# Tracing an antibody interface on an IS110-like transposase domain, change by change

The target was an IS110-like transposase N-terminal domain-containing protein from Bacillota, possibly just one domain of it, and the starting binder was an antibody Fv. Structures and outcomes alike were computed, not measured: every effect rests on how a model scored the predicted interface.

Target sequence: MISVGIDVSKGKSTVCILKPYGEIVSKPFNITHTQKDLSELSSMLFRLNDEVKIVMEATGIYHLPVLTYLQEKGFFVSVINPYLMKSYRNEKSAKSQNRQD

Starting design: VH: DVQLQESGPSLVKPSQTLSLTCSVTGDSISSGYWSWIRKFPGNRLEYMGYVRSMGGAYYNPSLKSRISITRDTSKNQYYLDLNSVTTEDTATYYCANKGLDYWGQGTLVTVSA VL: DIVLTQSPATLSVTPGNSVSLSCRASQSVEDYLHWYQQKSHESPRLLIKAATSRASGIPSRFSGSGSGTDFTLSINSVETEDFGMYFCQQRYDELITFGGGTKLEIK

Residues are numbered sequentially along each chain, not by an antibody scheme.

The Fv sat across two target helices and the loops following them. Target F46, on the first helix, was surrounded by heavy-chain Y33 and Y50 and light-chain E94 and I96. Light-chain Y32 and Y92 lay against neighboring R47, while E94 hydrogen-bonded to target S42 and S43.

The heavy chain also held the loops: its G32 backbone and S53 hydrogen-bonded to target E51, its R52 covered G74 and F75, and its M54 met F76. Heavy-chain Y50 and Y58 engaged target K73 on the second helix.

Each step was built on, and compared with, the best design so far, called the current lead.

## 1. Light-chain R91Y + Y92Q

This CDR-L3 pair was predicted to be neutral, so the starting design remained the current lead. Light-chain R91 had only grazed target F46 and R47, whereas Y91 rested against R47. Q92 gave up the old tyrosine's packing on R47 but kept the backbone hydrogen bond. One ring may simply have taken over from the other.

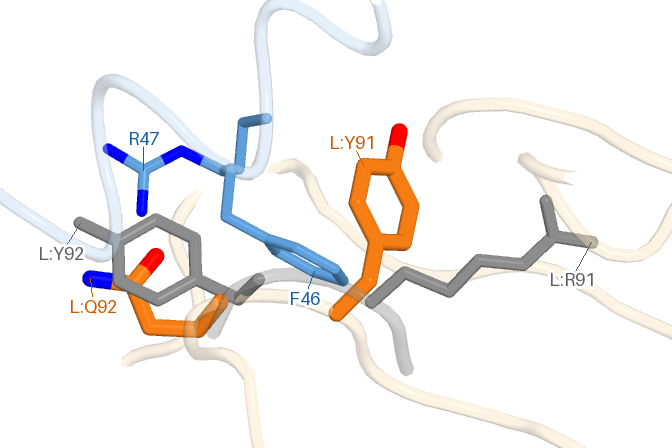
Light-chain R91Y + Y92Q near target F46 and R47, with old side chains in gray, new ones in orange and target residues in blue. The close-ups each come from a single predicted structure, whose polar contacts are dashed; the discussion ignores those that don't recur across predictions.

## 2. Heavy-chain Y50W + light-chain D93Y

These changes brought a large predicted loss and were discarded. The variant could not be placed reliably, so only the old contacts offer clues. In CDR-H2, Y50 had pressed against target F46 and hydrogen-bonded to the K73 backbone; tryptophan is bulkier and lacks the hydroxyl. D93, in CDR-L3, had merely brushed target S43 and F46.

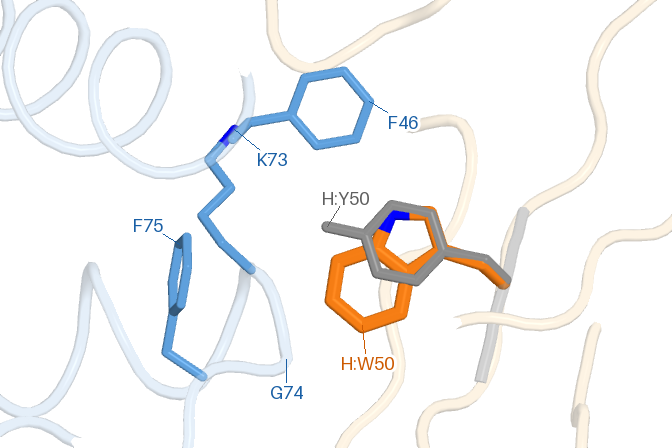
Heavy-chain Y50W, laid onto the earlier design's pose, with target F46, K73, G74 and F75.

## 3. Heavy-chain Y50F + K98S

The combination was computed to be unfavorable. F50 still met target F46, but the hydrogen bond to the K73 backbone disappeared with the hydroxyl. Position 98, in CDR-H3, stayed at the fringe of target N49. The missing bond is the likelier cause, though it was not tested alone.

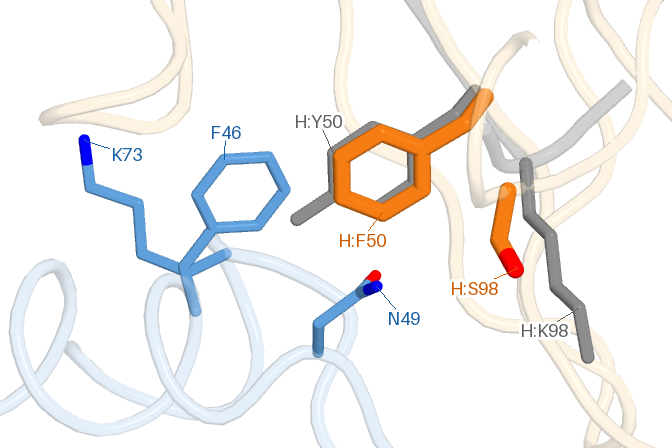
Heavy-chain Y50F + K98S with target F46, N49 and K73.

## 4. Heavy-chain R52Q + S53K

By the score, this CDR-H2 variant was inferior. Q52 exchanged arginine's packing on target G74 and F75 for a hydrogen bond to the G74 backbone. K53 lay against target E51, forming a salt bridge in place of serine's hydrogen bond. Meanwhile, heavy-chain Y33 lost its packing on F46. The new polar links apparently did not repay the lost surface contact.

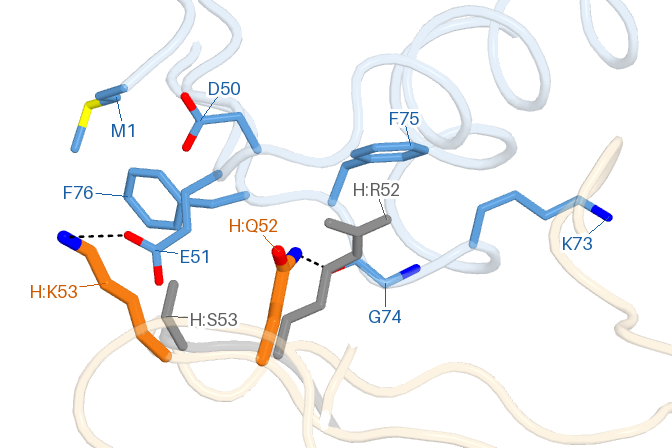
Heavy-chain R52Q + S53K with target E51, G74, F75 and their neighbors.

## 5. Heavy-chain K98R + light-chain R91E

The pair was predicted to be strongly deleterious, and no dependable complex emerged. Both original CDR3 residues were peripheral, K98 near target N49 and R91 near F46 and R47. Their contacts do not explain the result, although reversing a charge between the antibody's loops could have disturbed their shape.

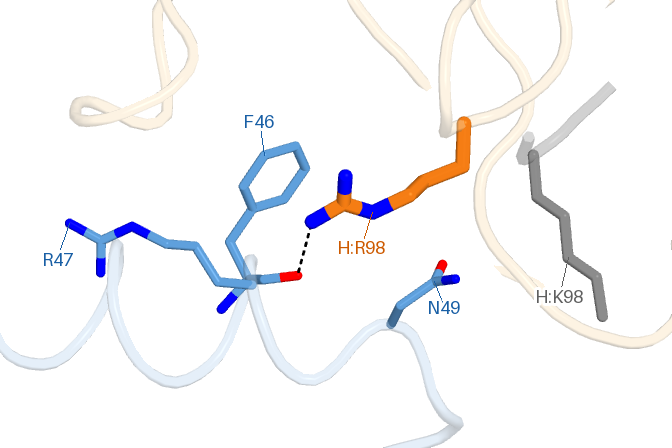
Heavy-chain K98R with target F46, R47 and N49.

## 6. Light-chain R91K + D93G

A predicted loss followed these CDR-L3 changes. Both positions remained marginal, but their neighbor E94 lost its hydrogen bond to target S43 and picked up contacts with S39 and Y69. Heavy-chain R52 gained a hydrogen bond to the target G74 backbone. Glycine's flexibility may have let the light-chain loop settle less favorably.

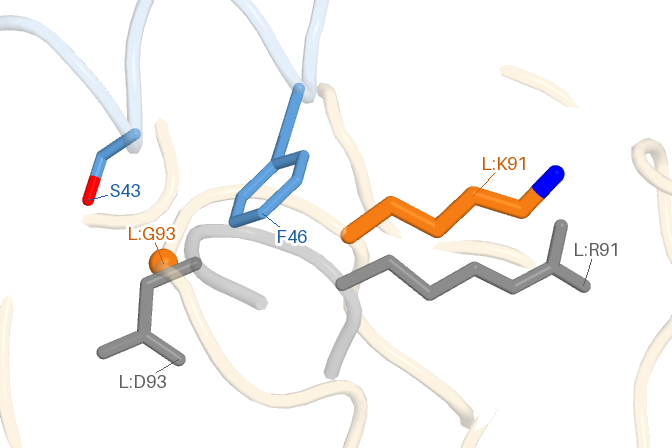
Light-chain R91K + D93G with target S43 and F46.

## 7. Heavy-chain S53Y + light-chain I96Y

Introducing these two tyrosines was computed to be highly unfavorable, leaving the binding mode uncertain. S53 had hydrogen-bonded to target E51 from CDR-H2, and I96 had contacted F46 from CDR-L3. A large ring could have crowded either site, particularly the already enclosed F46.

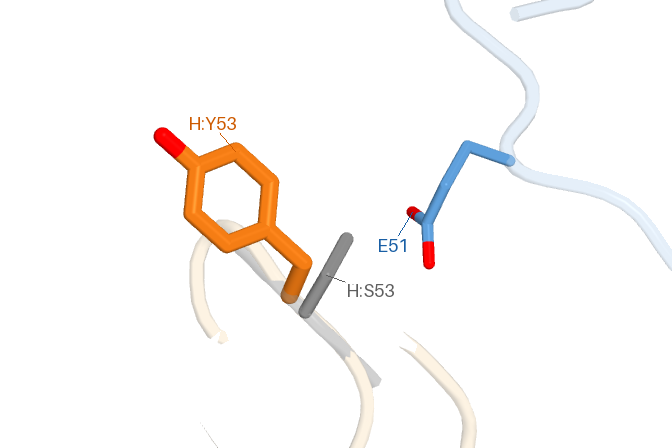
Heavy-chain S53Y, laid onto the earlier design's pose, with target E51.

## 8. Heavy-chain Y58W + light-chain Y92E

This variant was far inferior by the score and had no trustworthy placement. Y58, in CDR-H2, had lain along target K73, and Y92 along R47. Glutamate might seem a natural partner for arginine, but it removed a ring without the replacement supplied in step 1. Tryptophan's bulk may also have contributed.

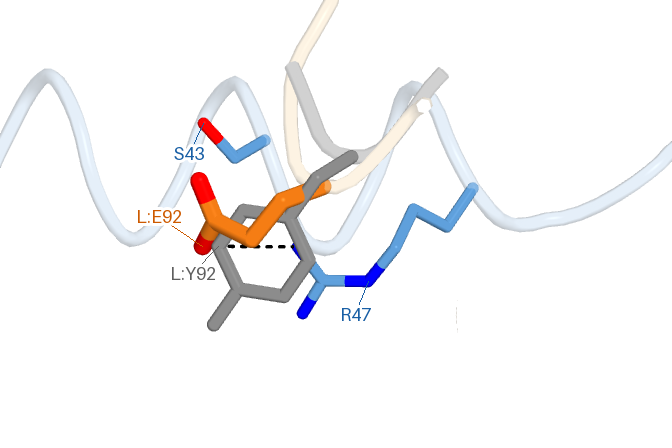
Light-chain Y92E with target S43 and R47.

## 9. Heavy-chain R52Y + A57T

These CDR-H2 changes were predicted to be deleterious. Y52 preserved the packing on target G74 and F75, while T57, like alanine, only skirted K73 and G74. Across the interface, light-chain E94 lost its hydrogen bond to S43, suggesting a small shift in how the whole Fv sat.

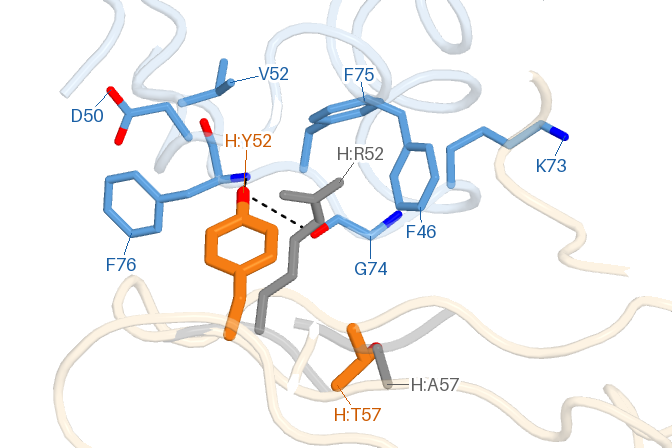
Heavy-chain R52Y + A57T with target K73, G74, F75 and their neighbors.

## 10. Heavy-chain S31H + R52L

The outcome was a large predicted loss, with no reliable structure to inspect. S31, in CDR-H1, had been at the edge of target E51. Leucine lacks both the reach and the charge of R52, which had stretched over G74 and F75, making it the more plausible source of trouble.

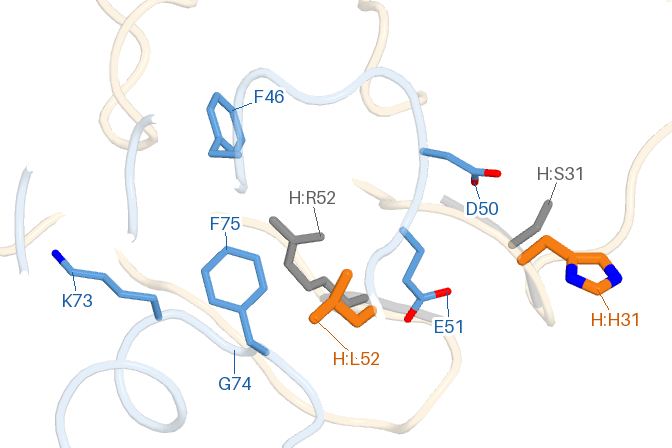
Heavy-chain S31H + R52L with target E51, G74, F75 and their neighbors.

## 11. Heavy-chain S53Y + Y58H

This CDR-H2 pair was computed to be very unfavorable, and its position on the target was unresolved. Histidine offered target K73 a smaller, more polar ring than Y58 had. S53Y recurred from step 7 with a similar outcome, hinting that a bulky aromatic fitted poorly beside target E51.

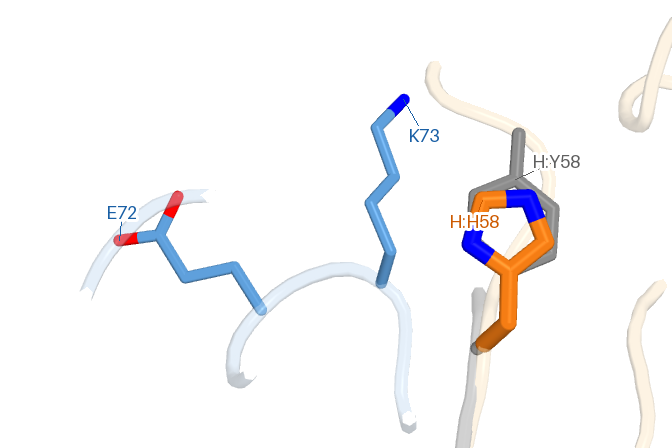
Heavy-chain Y58H with target E72 and K73.

## 12. Light-chain Y92D + D93H

The changes were predicted to be severely deleterious and yielded no credible complex. As in step 8, an acid replaced the tyrosine lying against target R47. As in step 2, a ring entered position 93 near target S43 and F46. Either could have disrupted CDR-L3.

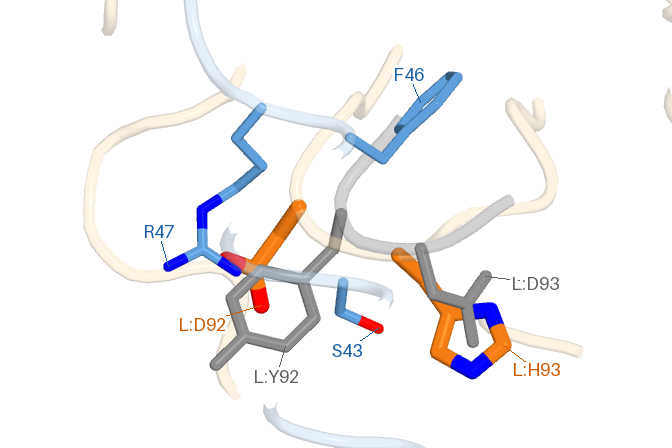
Light-chain Y92D + D93H with target S43, F46 and R47.

## 13. Heavy-chain S31R + G32L

This CDR-H1 variant scored as inferior. R31 stayed peripheral to target E51, forming no salt bridge, and L32 retained the backbone hydrogen bond to it. The contacts leave the loss unexplained, though replacing glycine can strain a loop.

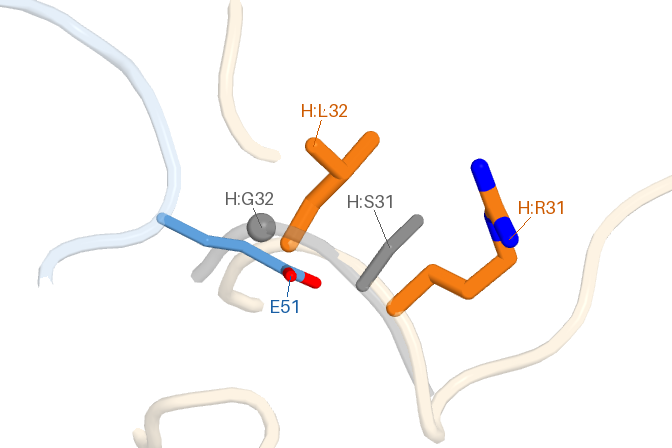
Heavy-chain S31R + G32L with target E51.

## 14. Heavy-chain Y50F + R52K

Although chemically conservative, the pair produced a large predicted loss and no settled binding mode. Phenylalanine again removed the hydroxyl that had reached the target K73 backbone. Lysine kept the charge of R52 but not its broad, flat tip, which may matter over target G74 and F75.

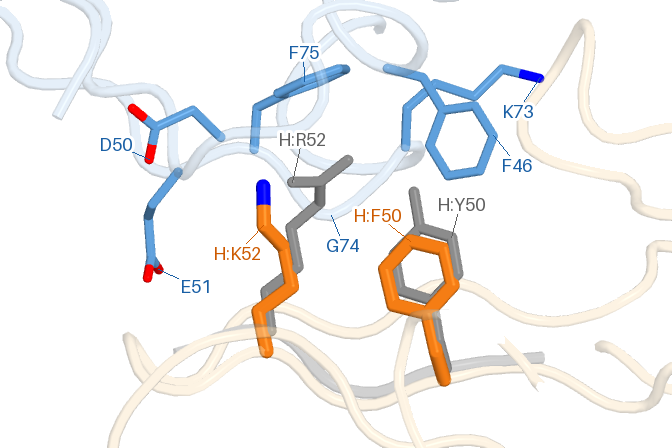
Heavy-chain Y50F + R52K with target F46, K73, G74, F75 and their neighbors.

## 15. Light-chain R91M + E94P

The predicted effect was neutral, and the current lead was retained. P94 gave up glutamate's hydrogen bonds to target S42 and S43 and its packing on S42 and K73, resting instead on S43 and F46. M91 made closer contact with F46 than arginine had. Nonpolar packing may have offset the lost bonds.

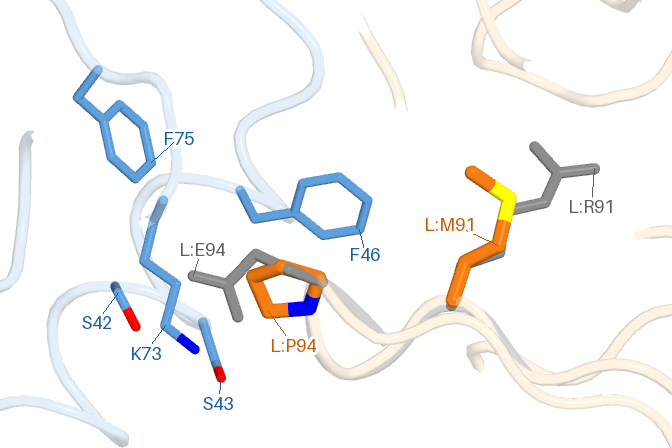
Light-chain R91M + E94P with target S42, S43, F46, K73 and F75.

## 16. Heavy-chain Y50W + light-chain E94D

This combination was computed to be strongly unfavorable and could not be positioned with confidence. Aspartate might fall short of target S42 and S43, but proline had been tolerated without those bonds in step 15. Suspicion therefore falls more on tryptophan beside target F46, which also featured in step 2.

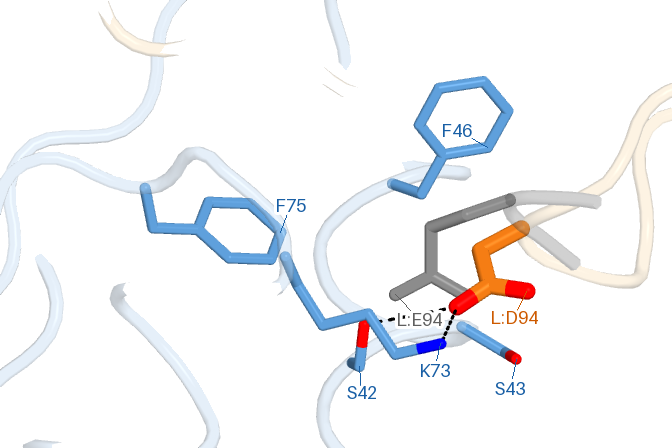
Light-chain E94D with target S42, S43, F46, K73 and F75.

## 17. Heavy-chain M54L + light-chain D93V

These changes were predicted to be beneficial, and the variant became the current lead. In CDR-H2, L54 packed against target F76 as methionine had. In CDR-L3, V93 still only brushed S43 and F46. The contacts do not reveal the cause. Leucine may have suited F76 better, or valine may have steadied its loop without the flexibility of glycine or the bulk of a ring.

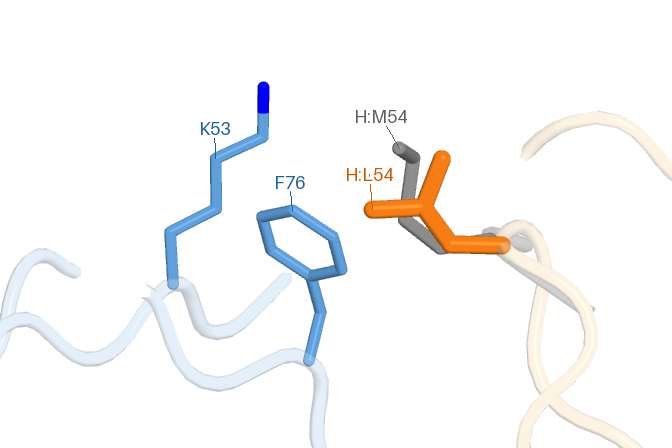
Heavy-chain M54L with target K53 and F76.

## 18. Heavy-chain G99N + L100F

Added to M54L + D93V, this CDR-H3 pair gave a predicted gain and was carried forward. Neither original residue had touched the target consistently. N99 now hydrogen-bonded to target N49, as suits two amides that can each donate and accept, and heavy-chain K98 also closed against N49. F100 made no lasting target contact but may have supported the loop, so the credit cannot be divided.

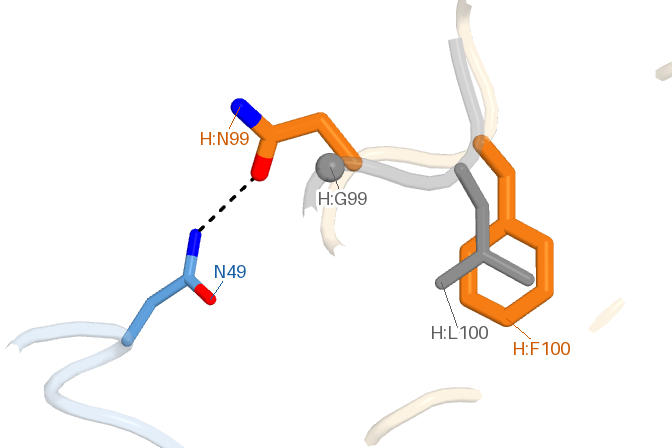
Heavy-chain G99N + L100F with target N49.

## The resulting design

The best design overall carried heavy-chain M54L + G99N + L100F and light-chain D93V, and was far superior to the start by the score.

Final design: VH: DVQLQESGPSLVKPSQTLSLTCSVTGDSISSGYWSWIRKFPGNRLEYMGYVRSLGGAYYNPSLKSRISITRDTSKNQYYLDLNSVTTEDTATYYCANKNFDYWGQGTLVTVSA VL: DIVLTQSPATLSVTPGNSVSLSCRASQSVEDYLHWYQQKSHESPRLLIKAATSRASGIPSRFSGSGSGTDFTLSINSVETEDFGMYFCQQRYVELITFGGGTKLEIK

Its confidently predicted interface preserved the original contacts and extended to target N49 through heavy-chain N99 and K98, the latter hydrogen-bonding to the backbone. Heavy-chain framework residue K64 also formed a salt bridge with target E72.

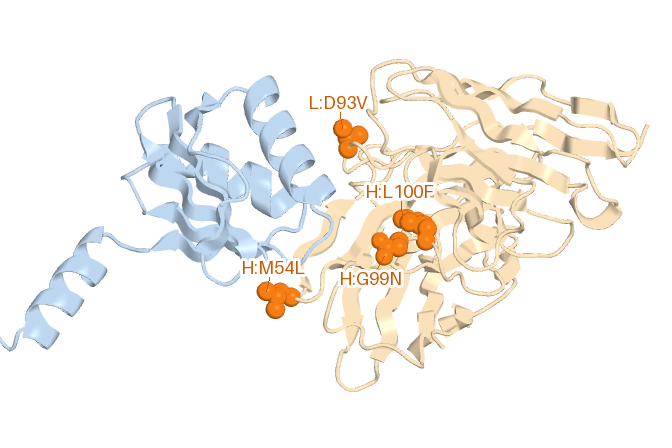
The final complex, with the target in pale blue, the binder in pale orange and side chains that differ from the start as orange spheres.

## What the predictions favor on this target

Because changes came in pairs, these preferences are inferences. The predictions favor enclosing target F46 with heavy-chain Y33 and Y50 and light-chain I96, keeping the Y50 hydroxyl for the K73 backbone. They favor aromatic packing along the target's basic side chains: heavy-chain Y58 at K73, and light-chain Y32 and Y92 at R47. Light-chain E94 suits target S42 and S43, although proline was tolerated alongside M91.

For the target's loops, the favored heavy-chain residues are G32 and a small polar S53 at E51, arginine at position 52 over G74 and F75, and an aliphatic L54 against F76. The predicted gains came at the margins, from heavy-chain L54 with light-chain V93, and from heavy-chain N99 reaching target N49 with F100 beside it.

The predictions argue against replacing heavy-chain Y50 or R52, even conservatively, or swapping Y58 for another ring. They also disfavor aromatics at heavy-chain 53 and light-chain 93 or 96, and acids at light-chain 91 or 92, despite the nearby positive charge of target R47.